# Shaping a minibinder against a mycobacterial DUF3060 protein

The target is a DUF3060 domain-containing protein from Mycobacterium. Its site is a surface of β-strands and loops, mixing nonpolar, polar and charged side chains.

Target sequence: MHWRAVAGSLATCVIAIAATPAAPAHAKNGDTHVIGQNTTQVVDCNDATLIVNGTGNYINALGNCWAVTVMGSGNTIIADSVTHDITVYGYDQTVFFHNGAPILWDRGRELGMVNRLQQVPA

Starting binder, 72 residues: SSLVERFILKMERIAKEADEEELEKKLIALLVELFTEMVESGEVDSEEFIEIFEELWEKVQALFRALRRRRR

A model of the two together, with the target as the first chain:
């Protein structure tokens, strides 16, 4: 065991949580909520759901997302992989994903709002 | 449901007062605002968020269907 703090011994790959500074900032059940206005963020979906609420946000979603749900306007999400669904409420939203075959559910299009949900090359 | 009732009242006011060009923008801004309040008020499950999204969105759809039946 050991984290020897001292010396420069180094390696320490032990343990711990510290090895991944990854107390991920996400909701209680592993899902990630992004709320903001004109923010730019990189998040790790960690096989859970990414929920975005706001305006003008740019999100790079790494890893696999079980689902992506976006509410608002002018948000852009670039996801590595999405498994189950991408659901968008609102207008002027863009969700691009590289891998997966999610259900694409553009709830704004039914009302004449314009959104873009599509697979794109990595 | 009191969130849903407040949403309906505000949505109806927007529908009476807003020009058609601004209707979509004001409704989406209202949803973003209410959803932000819901998250900031406490810890909320993803399932609860999704259920509320769907309920509010159904009210938006009903409004648009009603406006289109009047047919402009």
């Amino acid at each position: 065991m050991h984290w020897r703090a001292v010396a420069g011994s180094l390696a320490t790959c032990v343990i711990a949580i510290a090895a991944t500074p990854a107390a991920p900032a996400h909701a209680k059940n592993g899902d990630t909520h992004v709320i903001g206005q004109n923010t730019t963020q990189v998040v790790d979906c960690n096989d859970a759901t990414l929920i975005v609420n706001g305006t003008g946000n740019y999100i790079n979603a790494l890893g696999n997302c079980w689902a992506v749900t976006v509410m608002g306007s002018g948000n852009t999400i670039i996801a590595d992989s999405v498994t189950h669904d991408i659901t968008v409420y609102g207008y002027d939203q863009t969700v691009f994903f590289h891998n997966g075959a999610p259900i694409l559910w553009d709830r704004g299009r039914e009302l004449g709002m314009v959104n873009r949900l599509q697979q794109v090359p990595a | 449901s009191s969130l849903v009732e407040r949403f309906i009242l505000k949505m109806e006011r927007i529908a009476k007062e807003a020009d058609e060009e601004e209707l979509e923008k004001k409704l989406i801004a209202l949803l973003v605002e209410l959803f932000t309040e819901m998250v900031e008020s406490g810890e909320v499950d993803s399932e609860e968020f999704i259920e509320i999204f769907e309920e509010l969105w159904e009210k938006v759809q009903a409004l648009f269907r009603a406006l289109r039946r009047r047919r402009r």

All structures and outcomes here come from a prediction model, and real binding may differ. Each trial changes the parent, meaning the best binder so far, and is compared with it.

## Trial 1

Q: What does W57Y do in the binder's helix 3?

A: It is predicted to diminish binding sharply. W57 lies against target Y89, R107, L111 and M113 and hydrogen-bonds to R107's backbone. With tyrosine, the model cannot place the binder reliably; the smaller ring probably cannot fill the same space. The parent stays.

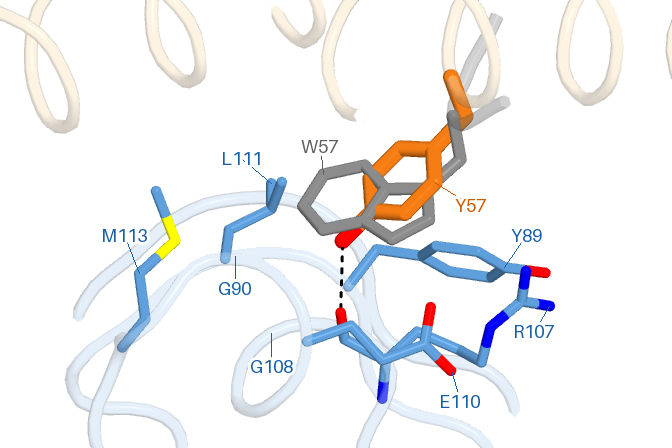
W57Y near target Y89, R107, L111 and M113, with the old side chain gray, the new orange and target residues blue. Each close-up shows one of several predicted models, with close polar atoms joined by dashes; the text counts only contacts that most of the models share.

## Trial 2

Q: How does V32Y fare in helix 2?

A: The model finds binding far less likely, so the change is dropped. V32 only grazes target N53, G54, M71 and G72. The variant has no dependable placement, suggesting too little room for a ring.

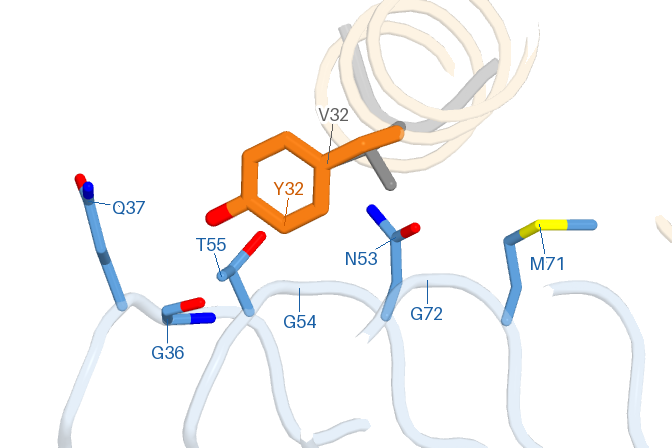
V32Y overlaid on the parent's pose, near target N53, G54 and M71.

## Trial 3

Q: What about L31W and F35L in helix 2, with Q61L in helix 3?

A: Predicted binding falls steeply, and the parent stays. Binder L31 rests on target M71, F35 meets target I51 and N53, and Q61 hydrogen-bonds to target E110. No trustworthy complex emerges, and no single change can be blamed.

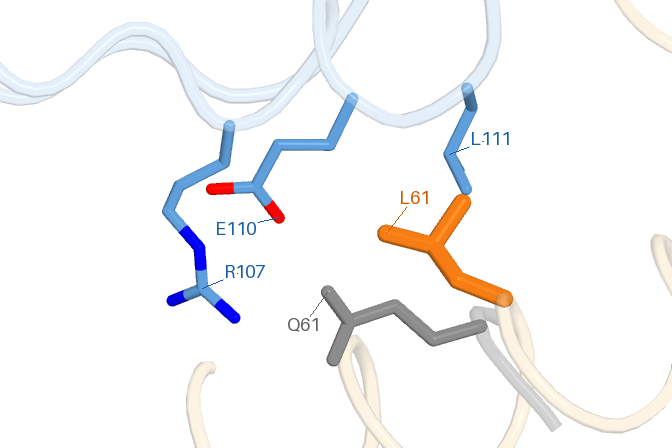
Q61L overlaid on the parent's pose, near target R107, E110 and L111.

## Trial 4

Q: What does Q61H do?

A: It is predicted to boost binding and becomes the parent. Histidine keeps glutamine's hydrogen bond to target E110 and also nestles against E110 and L111. Its flat ring plausibly covers this loop better.

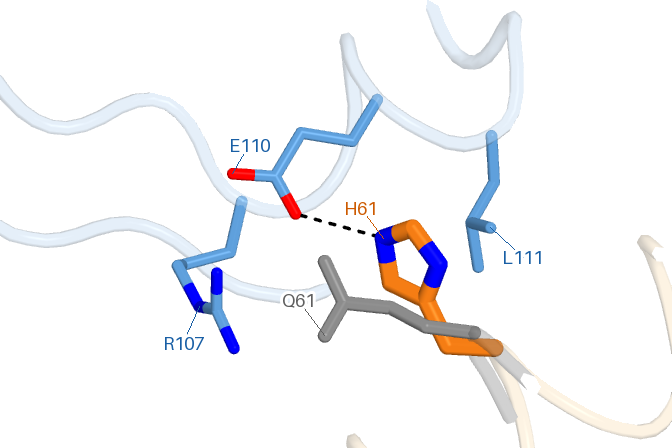
Q61H beside target R107, E110 and L111.

## Trial 5

Q: How does I28Y fare in helix 2?

A: Binding is less likely by the model, so isoleucine stays. I28 sits on target G72, G90 and Y91. Tyrosine hydrogen-bonds to G90's backbone and reaches G108, L111 and M113, but leaves G72 and Y91 as the binder shifts. The ring may be too bulky for the original seat.

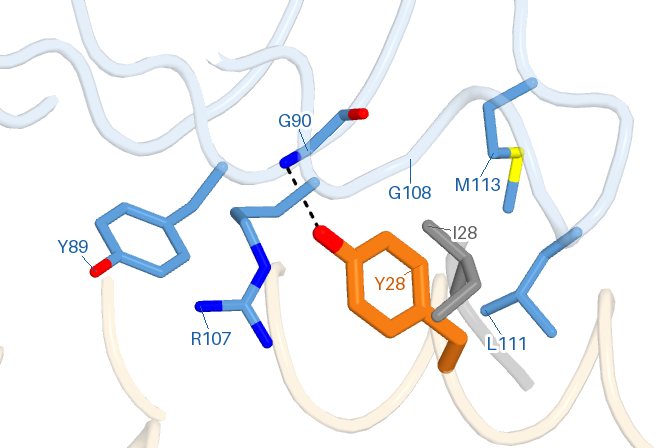
I28Y near target G90, L111 and M113, with the parent overlaid on the new pose.

## Trial 6

Q: What follows from E47R in helix 3?

A: This charge reversal is predicted to diminish binding and is discarded. Neither side chain touches the target consistently, and binder F35 gains contact with target N53. The contacts do not explain the loss.

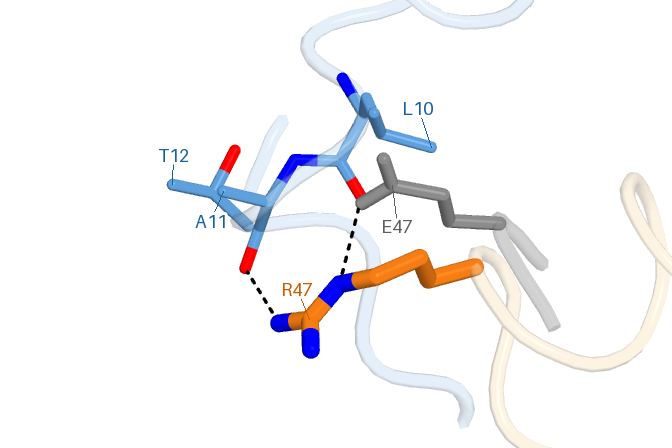
E47R near target L10, A11 and T12, with the parent overlaid on the new pose.

## Trial 7

Q: What does V32T do?

A: The model makes this variant less likely to bind, so valine stays. Both residues touch target G54, but the parent's backbone hydrogen bond to target N53 disappears. Threonine is similar in size, so its polarity or poorer fit to a helix may be responsible.

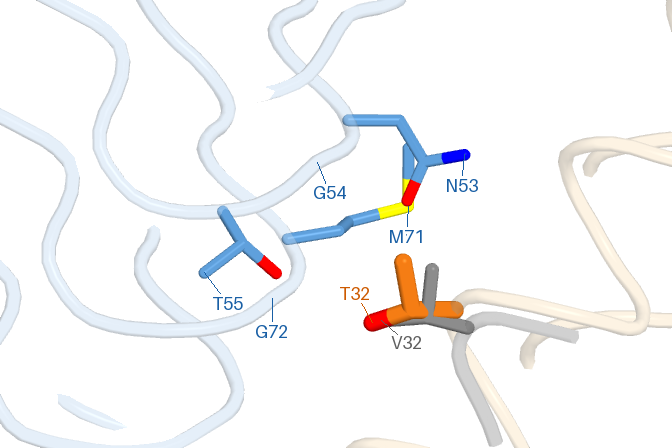
V32T beside target N53, G54 and M71.

## Trial 8

Q: How does F53I fare in helix 3?

A: It is predicted to boost binding greatly and becomes the parent. Both side chains contact target M71 and Y89, so the partners alone do not explain the gain. Compact isoleucine may let the helix settle more comfortably.

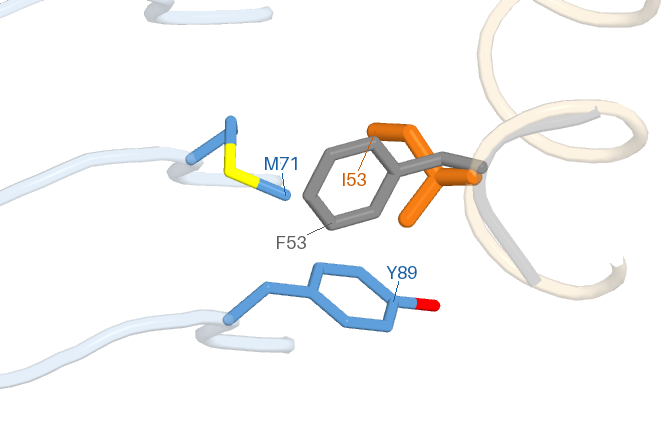
F53I beside target M71 and Y89.

## Trial 9

Q: What about S46E in helix 3?

A: Binding becomes less likely by the model, and serine stays. S46 hydrogen-bonds to target D31 and touches I51. Glutamate loses both interactions and, although it reaches target K28, brings negative charge close to D31, probably causing repulsion. Binder I50 and I53 also lose contact with target I51 and M71, respectively.

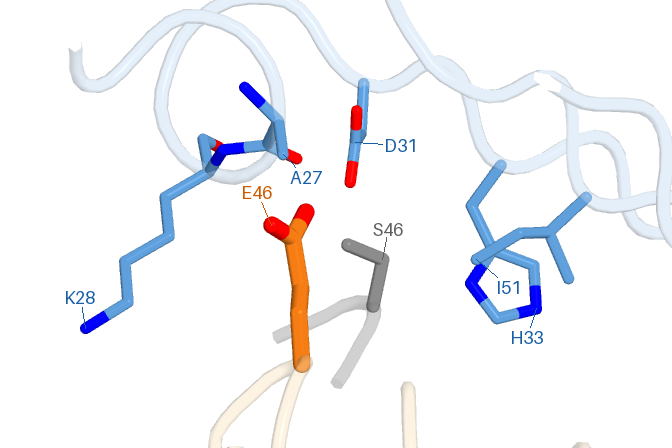
S46E near target K28, D31 and I51.

## Trial 10

Q: What do S46W, W57A and H61W do together?

A: They are predicted to diminish binding severely and are dropped. All three replace hydrogen-bonding partners of the target, at D31, R107 and E110, and the model finds no convincing arrangement. Losing W57's ring is a plausible cause, but it is not isolated here.

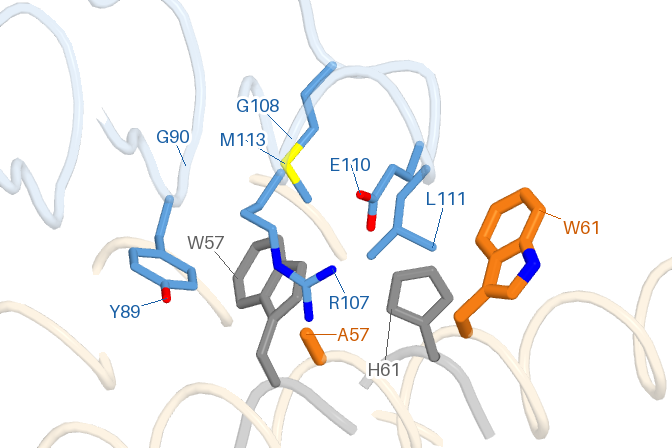
W57A and H61W overlaid on the parent's pose, near target Y89, R107, E110 and L111.

## Trial 11

Q: How does E24K fare in helix 2?

A: Predicted binding is about level, so the parent stays. E24 touches target Y91 and M113. Lysine keeps M113 and trades Y91 for a hydrogen bond to L111's backbone, apparently an even exchange.

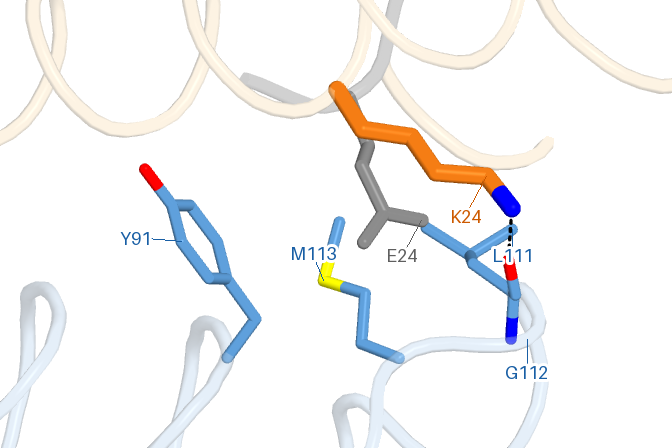
E24K near target Y91, L111 and M113.

## Trial 12

Q: What about E24I, F35N and S46M together?

A: By the model, this trio is less likely to bind, and it is set aside. I24 keeps target Y91 and M113, while N35, like F35, makes only glancing contact. M46 still touches target D31 and I51 but loses the hydrogen bond to D31. That may contribute, though the effects cannot be separated.

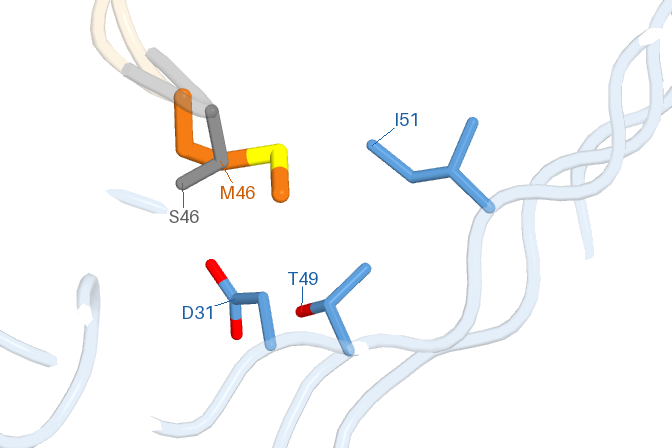
S46M near target D31 and I51, with the parent overlaid on the new pose.

## Trial 13

Q: What does E24S do?

A: It leaves predicted binding essentially unchanged and is not kept. Short serine only brushes target Y91 and M113, while binder F64 picks up M113. Position 24 seems to carry little of the load.

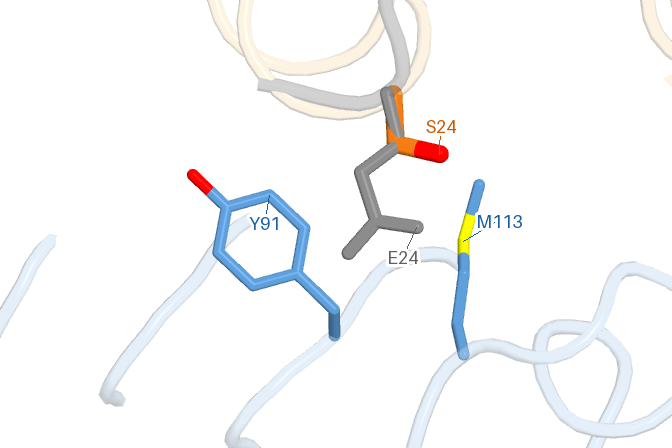
E24S near target Y91 and M113.

## Trial 14

Q: How does F49L fare in helix 3?

A: Binding is about as likely by the model, and phenylalanine stays. F49 covers target H33, I51 and N53, whereas leucine just skims the first two. Binder V32 gains target M71, which may compensate, or the ring may be dispensable.

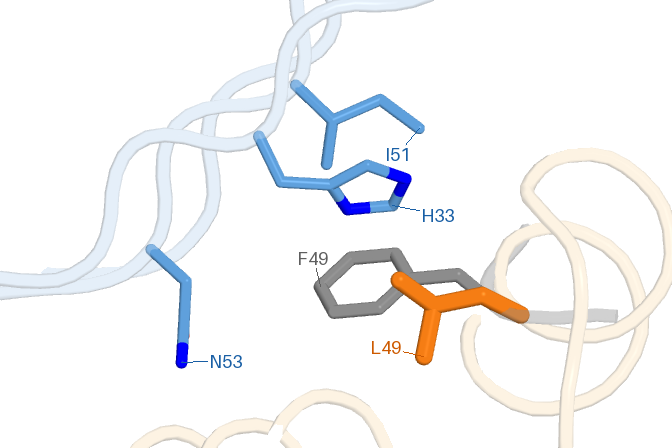
F49L near target H33, I51 and N53.

## Trial 15

Q: What does W57F do?

A: A large drop in binding is predicted, so tryptophan stays. Phenylalanine still meets target Y89, R107 and L111 but loses M113 and the hydrogen bond to R107's backbone. Together with W57Y, this suggests that tryptophan's broad double ring and its NH donor suit the site better than a single ring.

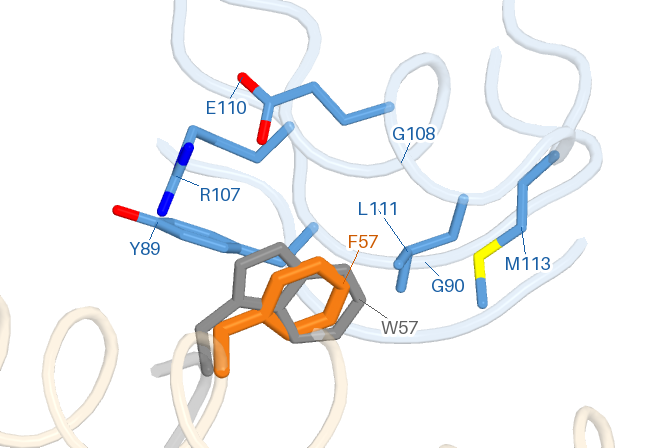
W57F among target Y89, R107, L111 and M113.

## Trial 16

Q: What follows from E24K, I28V and H61L together?

A: The combination is predicted to boost binding and becomes the parent. K24 hydrogen-bonds to target L111's backbone. V28 keeps target G72, G90 and Y91, exchanging M113 for M71. L61 gives up the hydrogen bond to target E110 but still lies against E110 and L111, and binder R65 forms a salt bridge with E110. E24K alone made little difference, but none of the three can be credited individually.

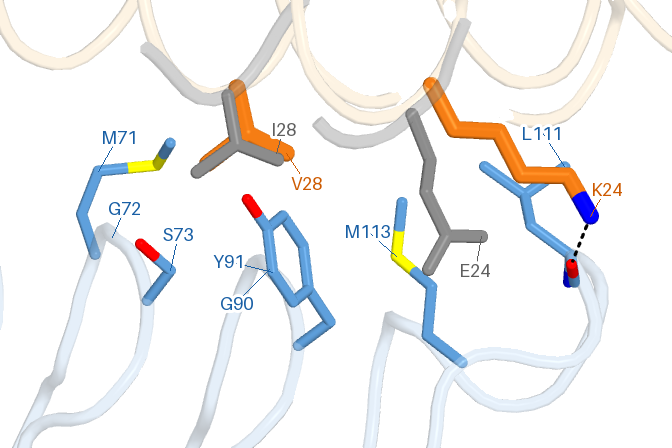
I28V and E24K near target M71, G90, Y91, L111 and M113.

## Trial 17

Q: How does I50L fare in helix 3?

A: The model sees little difference in binding, and the parent stays. Leucine keeps target I51 and adds T69, while binder V28 loses target M71. Either nonpolar shape seems acceptable.

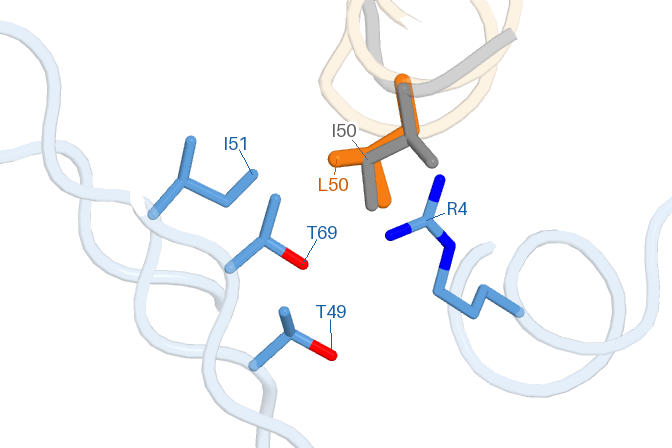
I50L beside target I51 and T69.

## Trial 18

Q: What does L31M do?

A: Predicted binding holds roughly steady, so leucine stays. Both greasy side chains rest on target M71. Elsewhere, binder I53 replaces F35 against M71, and S46 gains a hydrogen bond to target H33, with no evident net benefit.

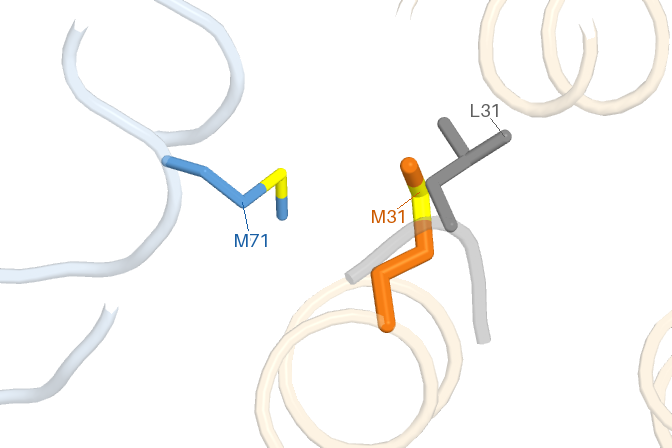
L31M beside target M71.

## What the predictions favor

The best design comes from trial 16 and carries E24K, I28V, F53I and Q61L, the last by way of histidine. Its interface is modelled with confidence, and it is predicted to be far more likely to bind than the start.

Final binder: SSLVERFILKMERIAKEADEEELKKKLVALLVELFTEMVESGEVDSEEFIEIIEELWEKVLALFRALRRRRR

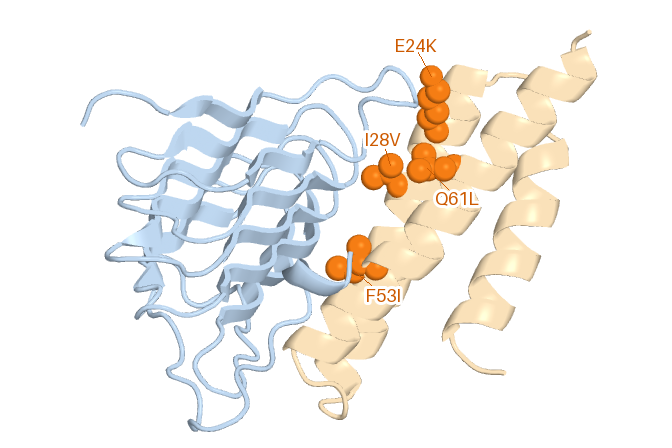
The final complex, with the target pale blue, the binder pale orange and side chains that differ from the start as orange spheres.

The predictions favor tryptophan at binder position 57, spanning target Y89, L111 and M113 and hydrogen-bonding to R107's backbone. They favor compact nonpolar side chains nearby: isoleucine at 53 against target Y89, valine or isoleucine at 28 over G72, G90 and Y91, and valine at 32 beside G54.

Polar contacts frame this core. Binder S46 hydrogen-bonds to target D31, and T36 to target N53. Binder E54 and E58 pair with target R107, and R65 with E110, though of these five only S46 is varied here. At 61, histidine or, in the final combination, leucine covers target E110 and L111. Positions 24, 31, 49 and 50 tolerate the conservative or single changes tried on their own.

The predictions argue against a smaller ring at 57, tyrosine at 28 or 32, threonine at 32, arginine at 47, and a negative charge at 46 facing target D31.